The binder covers a surface of strands and loops on PCu(A)C, a copper chaperone from Alphaproteobacteria, where methionines lie among histidines and arginines. All structures and binding effects here are computed, not measured.

Target: MRLIKEISFATALTLASLYSIATSQAQEIHTGSLTIDHPWSRQSPMAANVAAGFMKITNAGTEDDTLVKATASISGNVQLHDMKMENDVMKMFEVEGGIVIPAGQTVELKPRSLHIMFMDVTAQPKEGETFTGTLVFEKAGVVTVDFEVMGPMAGMN

Starting binder, a 90-residue helical miniprotein: ELSAMEALAYIVFYIQRARENPKALEKAMEVLRENWERFSVDQLEDLLFELLFQMISNPKTEEERKLKEEMKKALESAIKKRKKAEKKKQ

Co-folded model of the target and the binder:
């Protein structure tokens, strides 16, 4: 019993270390005045045909920029979406004209908010894998990113 | 008996598989009905987000469409009830 508990404690510390390393590895891309922090996705089962992309985008410049398009290796049909509460009703919709990243601000793409929607996904990536995508900004241009695939409950409270 | 976290995970599991097996949503609604008081408003909204996310794709069948709408209404109702219950504790 003591040996099992000691092994469990060491295993828990090891898992925490691996989690921290993985998070650090998939973190920052710098392009012009923009910083893109930790592009990630949530593992979806093979039966699902959609996936999501999340990240933080900081604009340290003096001009607004706009994320107008995204692509991904897992999907031929990628849309930019938002979700808003209207009269206590949650509504999801495609963002027209792209996602503005105002000068000096950080915009977060996250669950229940702005996000990238990968549609018609037929080969779902697994937790611990990555997949390549591109982000197209009006001013910063094309930026290649790797989305870290997190567990199916990632980003949930 | 499931823990609250296990119940939450099973509802997510059923929602994510509703496209290929819409009847799984009946099980998800049953788990929700039995456990909604154990979830926070944020957790219930996470479930609704996942469902709406899955609803972006057009349903394959009328059964899928109906069951997803029923689950949406069940989650909306649970959120309203949970918000009301939290206000009474304040």
């Amino acid at each position: 019993m003591r040996l099992i508990k000691e092994i469990s404690f060491a295993t828990a510390l090891t898992l925490a270390s691996l989690y921290s390393i993985a998070t650090s590895q998939a973190q920052e891309i710098h392009t012009g005045s923009l910083t893109i922090d930790h592009p990630w996705s949530r593992q979806s089962p093979m039966a699902a045909n959609v996936a999501a992309g999340f990240m933080k985008i900081t604009n340290a410049g003096t001009e607004d920029d706009t994320l107008v398009k995204a692509t991904a290796s897992i999907s031929g049909n990628v849309q930019l979406h938002d979700m808003k509460m209207e009269n206590d009703v949650m509504k999801m919709f495609e963002v027209e004209g792209g996602i503005v990243i105002p000068a000096g601000q950080t915009v977060e793409l996250k669950p229940r908010s702005l996000h990238i929607m990968f549609m018609d996904v037929t080969a779902q990536p697994k937790e611990g894998e990555t997949f390549t995508g591109t982000l197209v900004f009006e001013k910063a241009g094309v930026v290649t990113v790797d989305f870290e695939v997190m567990g199916p409950m990632a980003g949930m409270n | 008996e499931l823990s609250a976290m296990e119940a939450l995970a099973y509802i997510v599991f059923y929602i994510q598989r509703a496209r290929e097996n819409p009847k799984a949503l009946e099980k998800a609604m049953e788990v929700l009905r039995e456990n909604w008081e154990r979830f926070s408003v944020d957790q219930l909204e996470d479930l609704l987000f996942e469902l709406l996310f899955q609803m972006i794709s057009n349903p394959k069948t009328e059964e899928e469409r109906k069951l997803k709408e029923e689950m949406k209404k069940a989650l909306e109702s649970a959120i309203k009830k949970r918000k009301k219950a939290e206000k009474k504790k304040q």

Each mutant is built from, and compared with, the best design so far, called the current lead. Replacements are always in the binder.

## Mutant 1

Problem: Does predicted binding get worse or better with E45M/F53L?

Solution: Better, most likely. In helix 3, Met45 gives up glutamate's salt bridge to target Arg112 but still touches that residue and Met90. Leu53 keeps target Ala52 and Met117, trading Val50 and Ala51 for Met92. Flexible, nonpolar side chains plausibly suit these methionines, though neither replacement is tested alone. Both enter the current lead.

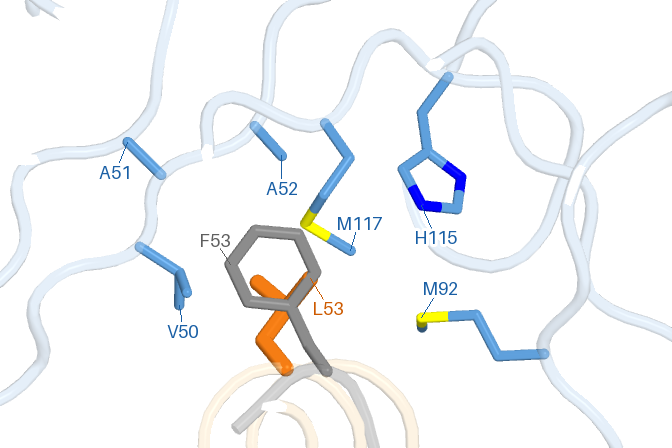
F53L near target Ala52, Met92 and Met117, with the old side chain gray, the new one orange and target residues blue. Only one of the repeated predictions is pictured each time, with dashes for its possible hydrogen bonds; the description keeps to bonds found in a majority of the models.

## Mutant 2

Problem: Is binding gained or reduced with K72F/K84E?

Solution: Gained, as modelled. In helix 4, Phe72 only grazes target Val89 and Met90, as lysine did, and position 84 makes no lasting contact either way. Binder Ile56 picks up target Met92, but other contacts disappear, leaving the gain unexplained. Both replacements are carried forward.

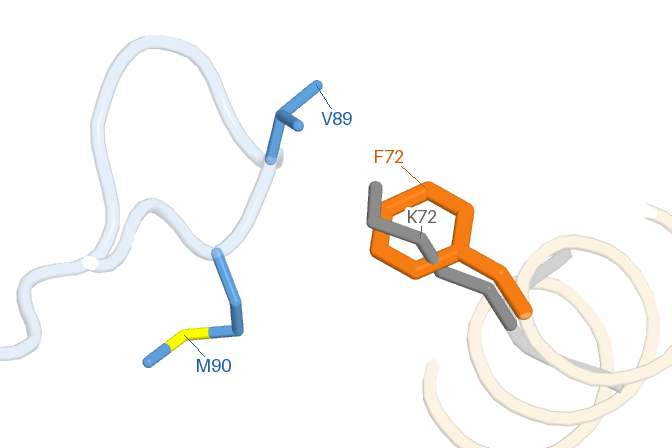
K72F beside target Val89 and Met90.

## Mutant 3

Problem: Would M45Y/D46Q disrupt binding?

Solution: Yes, severely, in the prediction, and no reliable binding arrangement emerges. In the current lead, Asp46 forms salt bridges with target Arg42 and Arg112, which neutral glutamine cannot. Tyrosine may also be too bulky between target Met90 and Arg112.

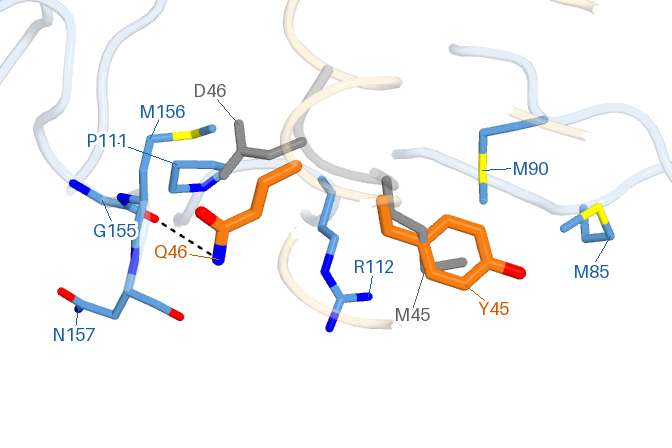
M45Y/D46Q with target Met90, Arg112 and Met156.

## Mutant 4

Problem: Does I56V/E76P strengthen, weaken or preserve binding?

Solution: Preserves it, by this computed estimate. The shorter Val56 loses target Met92 but retains His81, Met117 and Met119. Pro76, in helix 4, gives up only a faint touch on target Val89. Those contacts seem dispensable here, and the current lead stays.

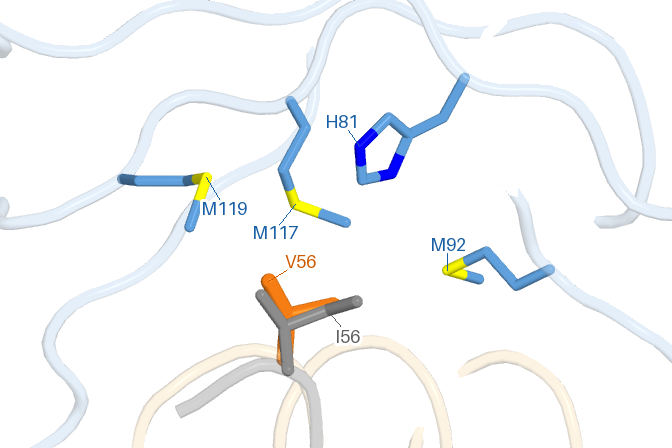
I56V among target His81, Met92, Met117 and Met119.

## Mutant 5

Problem: Is Q16Y/E76M a gain or a loss for binding?

Solution: Seemingly a large loss, with no dependable complex predicted. In the current lead, Gln16 of helix 1 rests on target Pro45 and hydrogen-bonds to the Gln43 backbone, while Glu76 is peripheral. Tyrosine may crowd that target loop, but Met76 could also contribute.

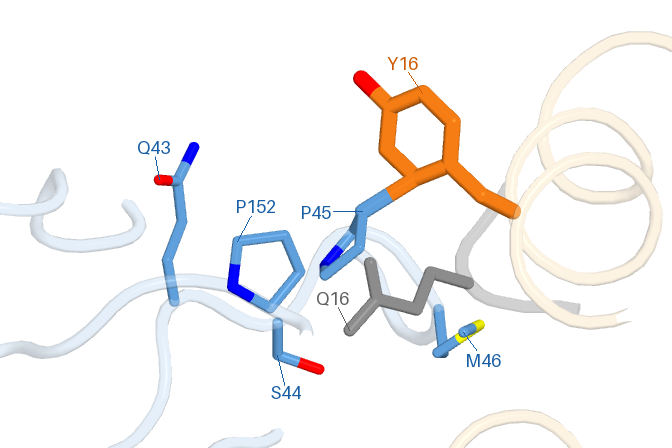
Q16Y near target Gln43, Ser44 and Pro45.

## Mutant 6

Problem: Is R17M/E76Q a favourable change for binding?

Solution: No, it is predicted to be unfavourable. Met17, in helix 1, touches target Pro45 as arginine did, and Gln76 merely brushes Asp88, Val89 and Met90. Binder Leu8 loses target Met156, but that also happens harmlessly in mutant 4, so the contacts offer little explanation.

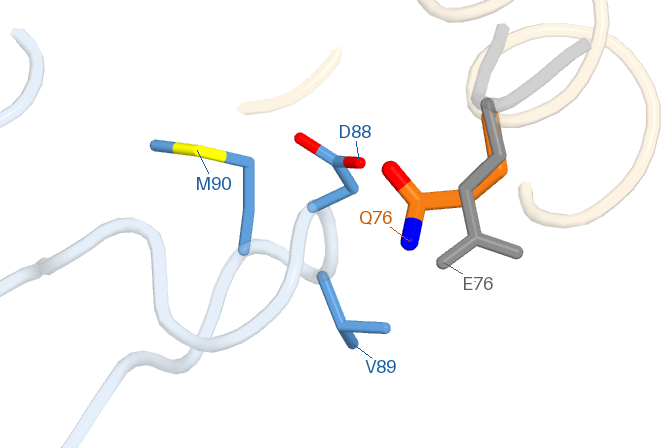
E76Q beside target Asp88, Val89 and Met90.

## Mutant 7

Problem: Does binding get worse or better with L48N/F49H?

Solution: Much worse, by prediction. Phe49, in helix 3, nestles among target Phe54, Met83, Met92, Pro111, Arg112 and His115. Histidine adds hydrogen bonds to His115 and the Arg112 backbone but loses Phe54 and Met92, while Asn48 keeps Met90 and loses Met83. The new bonds apparently cannot repay the lost nonpolar packing.

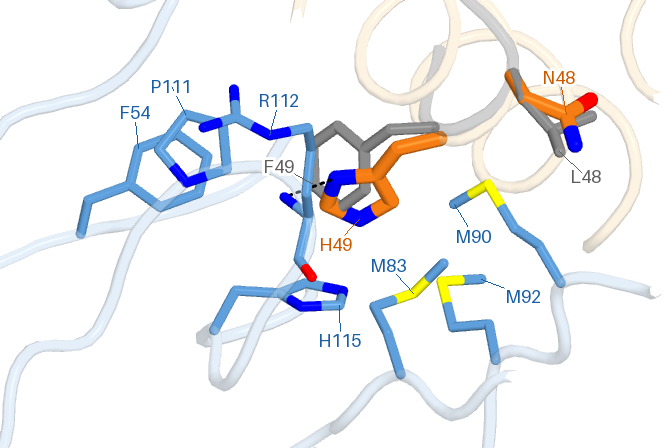
L48N/F49H with target Phe54, Met83, Met90, Met92 and His115.

## Mutant 8

Problem: Is binding gained or reduced with F49H/L52V?

Solution: Sharply reduced, as computed. His49 makes the same exchange of packing for hydrogen bonds, and the shorter Val52 keeps target Met92 while swapping Met83 for Met90. Two large losses sharing His49 cast suspicion on it, without clearing its partners.

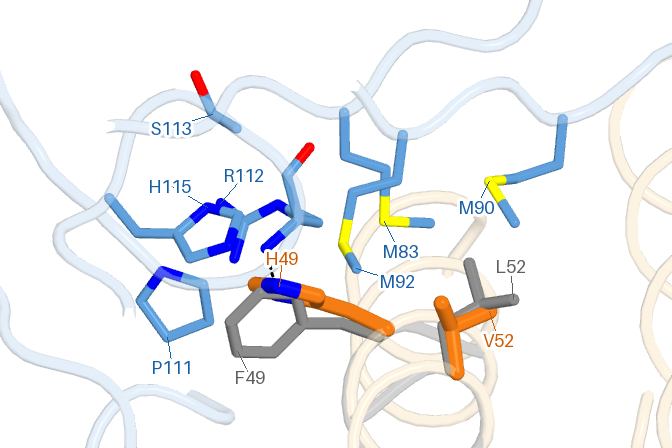
F49H/L52V near target Met83, Met90, Met92 and His115, with the old binder laid onto the new pose.

## Mutant 9

Problem: Would F49M/F72M disrupt binding?

Solution: Yes, predicted binding falls, though less than with the histidine mutants. Met49 retains target Phe54, Met83, Pro111 and His115 but loses Met92 and Arg112, and Met72 has no lasting contact. A flexible nonpolar chain may be only a partial substitute for the flat ring at 49.

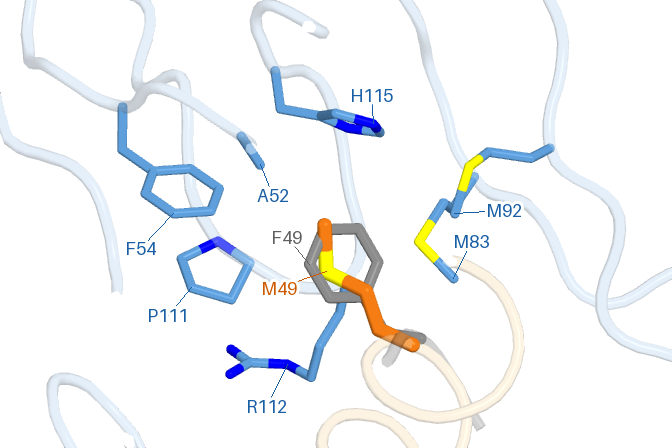
F49M among target Phe54, Met83, Met92, Arg112 and His115.

## Mutant 10

Problem: Does F13Y/I56Q strengthen, weaken or preserve binding?

Solution: Strengthens it, by this computed estimate. Position 13, in helix 1, has no stable target contact before or after. Gln56 meets the same target His81, Met92, Met117 and Met119 as isoleucine, so this site apparently accepts a polar group. Binder Asp42 gains a salt bridge to target Arg112, but it does so in the neutral mutant 4 too, leaving the cause uncertain. Both replacements join the current lead.

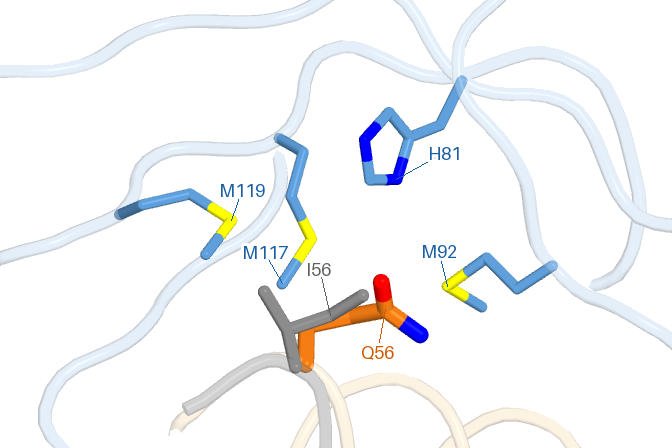
I56Q among target His81, Met92, Met117 and Met119.

## Mutant 11

Problem: Is E20I/F49W a gain or a loss for binding?

Solution: A large predicted loss. Ile20, in helix 1, still touches target Ala47, and Trp49 keeps all of phenylalanine's neighbours. Elsewhere, binder Arg17 leaves target Pro45 and binder Asp42 stops packing against target Arg112. The bigger ring may strain the fit, although removing the charge at 20 could also matter.

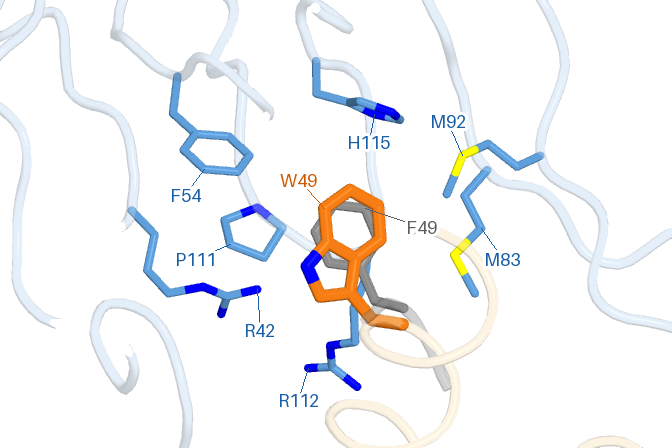
F49W among target Phe54, Met83, Met92, Arg112 and His115.

## Mutant 12

Problem: Is Q16E/L53M a favourable change for binding?

Solution: Neutral, in the model. Glu16, close to glutamine in size, stays on target Pro45. Met53 adds target Val50 and Ala51 to leucine's contacts, yet touching more residues brings the pair no evident benefit. The current lead stays.

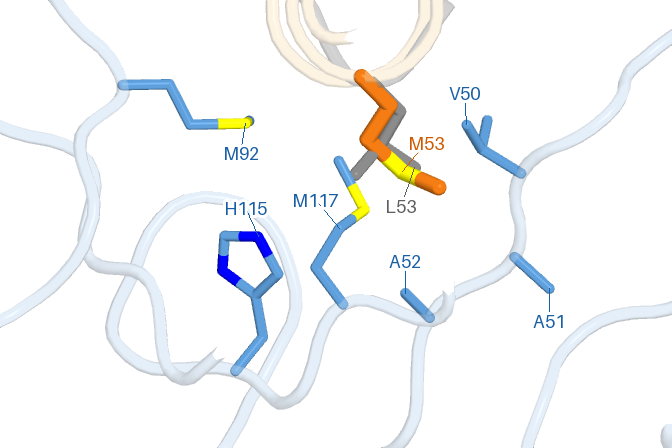
L53M near target Val50, Ala51, Ala52, Met92 and Met117.

## Mutant 13

Problem: Does binding get worse or better with A9V/F49V?

Solution: Far worse, the prediction says. Val49 reaches only target Met83 and Arg112, probably leaving much of the pocket empty. In helix 1, Val9 only skims target Met153, against which the smaller alanine packed.

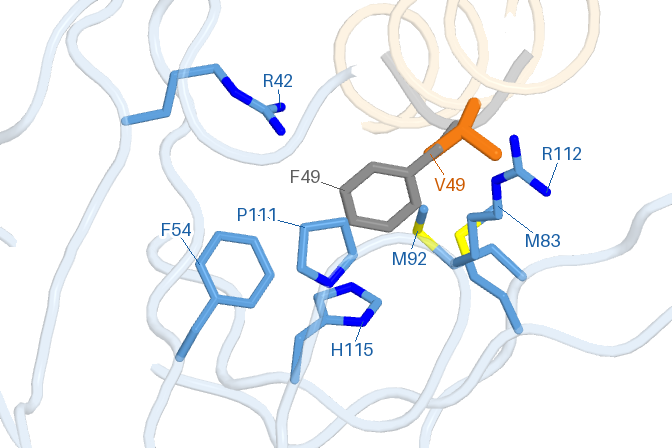
F49V with target Phe54, Met83, Met92, Arg112 and His115.

## Mutant 14

Problem: Is binding gained or reduced with Q16N/D42E?

Solution: Greatly reduced, as modelled. The shorter Asn16 still touches target Pro45. In helix 3, the longer Glu42 keeps the salt bridge to target Arg112 but loses Asn157, and binder Asp46 loses its hydrogen bond to that residue's backbone. Side-chain length may matter here even when charge is conserved.

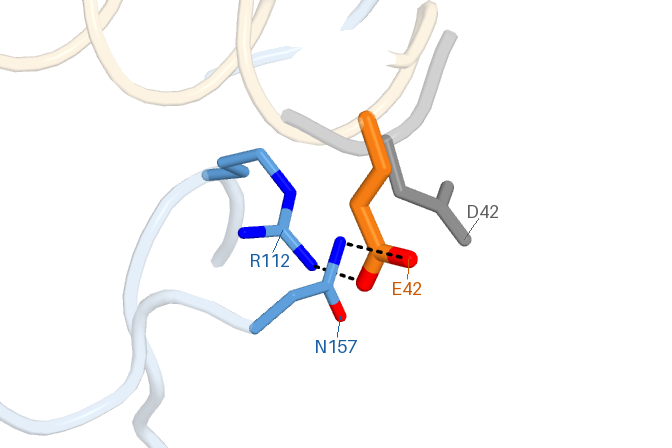
D42E beside target Arg112 and Asn157.

## Mutant 15

Problem: Would F72I/E76D disrupt binding?

Solution: Yes, predicted binding drops steeply. Ile72 loses phenylalanine's light touch on target Val89 and Met90, while Asp76 remains marginal. Binder Leu53 and Gln56 both lose target Met92, and Gln56 also loses Met117. Isoleucine and aspartate favour helices less than the residues they replace, so the effect may be indirect.

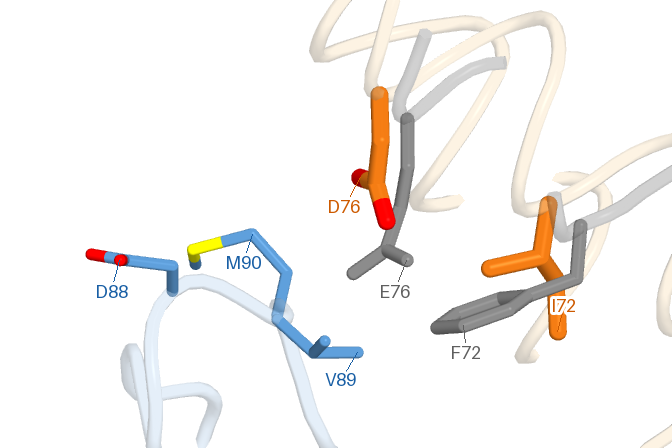
F72I/E76D beside target Asp88, Val89 and Met90.

## What the target wants

The best design is mutant 10, which carries F13Y/E45M/F53L/I56Q/K72F/K84E. It is predicted to bind far better than the starting design, with a confidently modelled interface.

Final binder: ELSAMEALAYIVYYIQRARENPKALEKAMEVLRENWERFSVDQLMDLLFELLLQMQSNPKTEEERKLKEEMFKALESAIKKRKEAEKKKQ

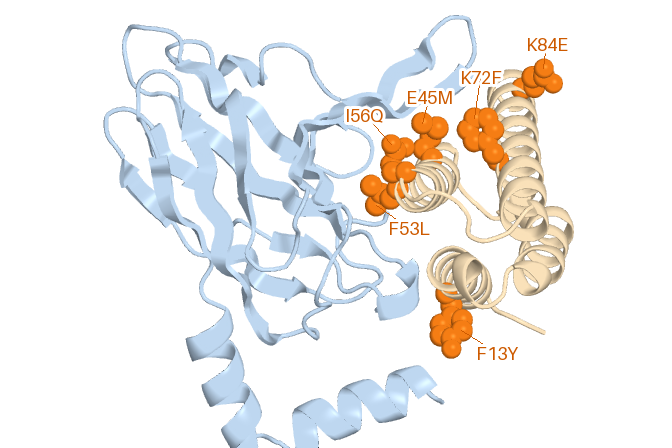
The final complex, with the target pale blue, the binder pale orange and side chains that differ from the start as orange spheres.

The predictions favor a nonpolar face on binder helix 3, centred on Phe49 in the pocket lined by target Phe54, Met83, Met92 and His115. Met45, Leu48, Leu52 and leucine or methionine at 53 cover the surrounding target methionines. Position 56 accepts isoleucine, valine or glutamine, with glutamine in the best design.

Beside this face, they favor acidic binder residues: Asp42 and Asp46 toward target Arg112 and Asn157, and Glu50 toward target Arg42. In helix 1, Leu8, Ala9 and Val12 cover target Met153, while glutamine or glutamate at 16 meets target Pro45. Phe72 appears worth keeping despite its slight contact.

The changes to avoid are those at 49, where smaller, larger and more polar side chains all accompany predicted losses. Neutralising Asp46, lengthening Asp42, shortening Leu48 or Leu52, and placing tyrosine at 16 or 45 also look risky. Because every mutant pairs two replacements, these preferences for individual positions remain inferences.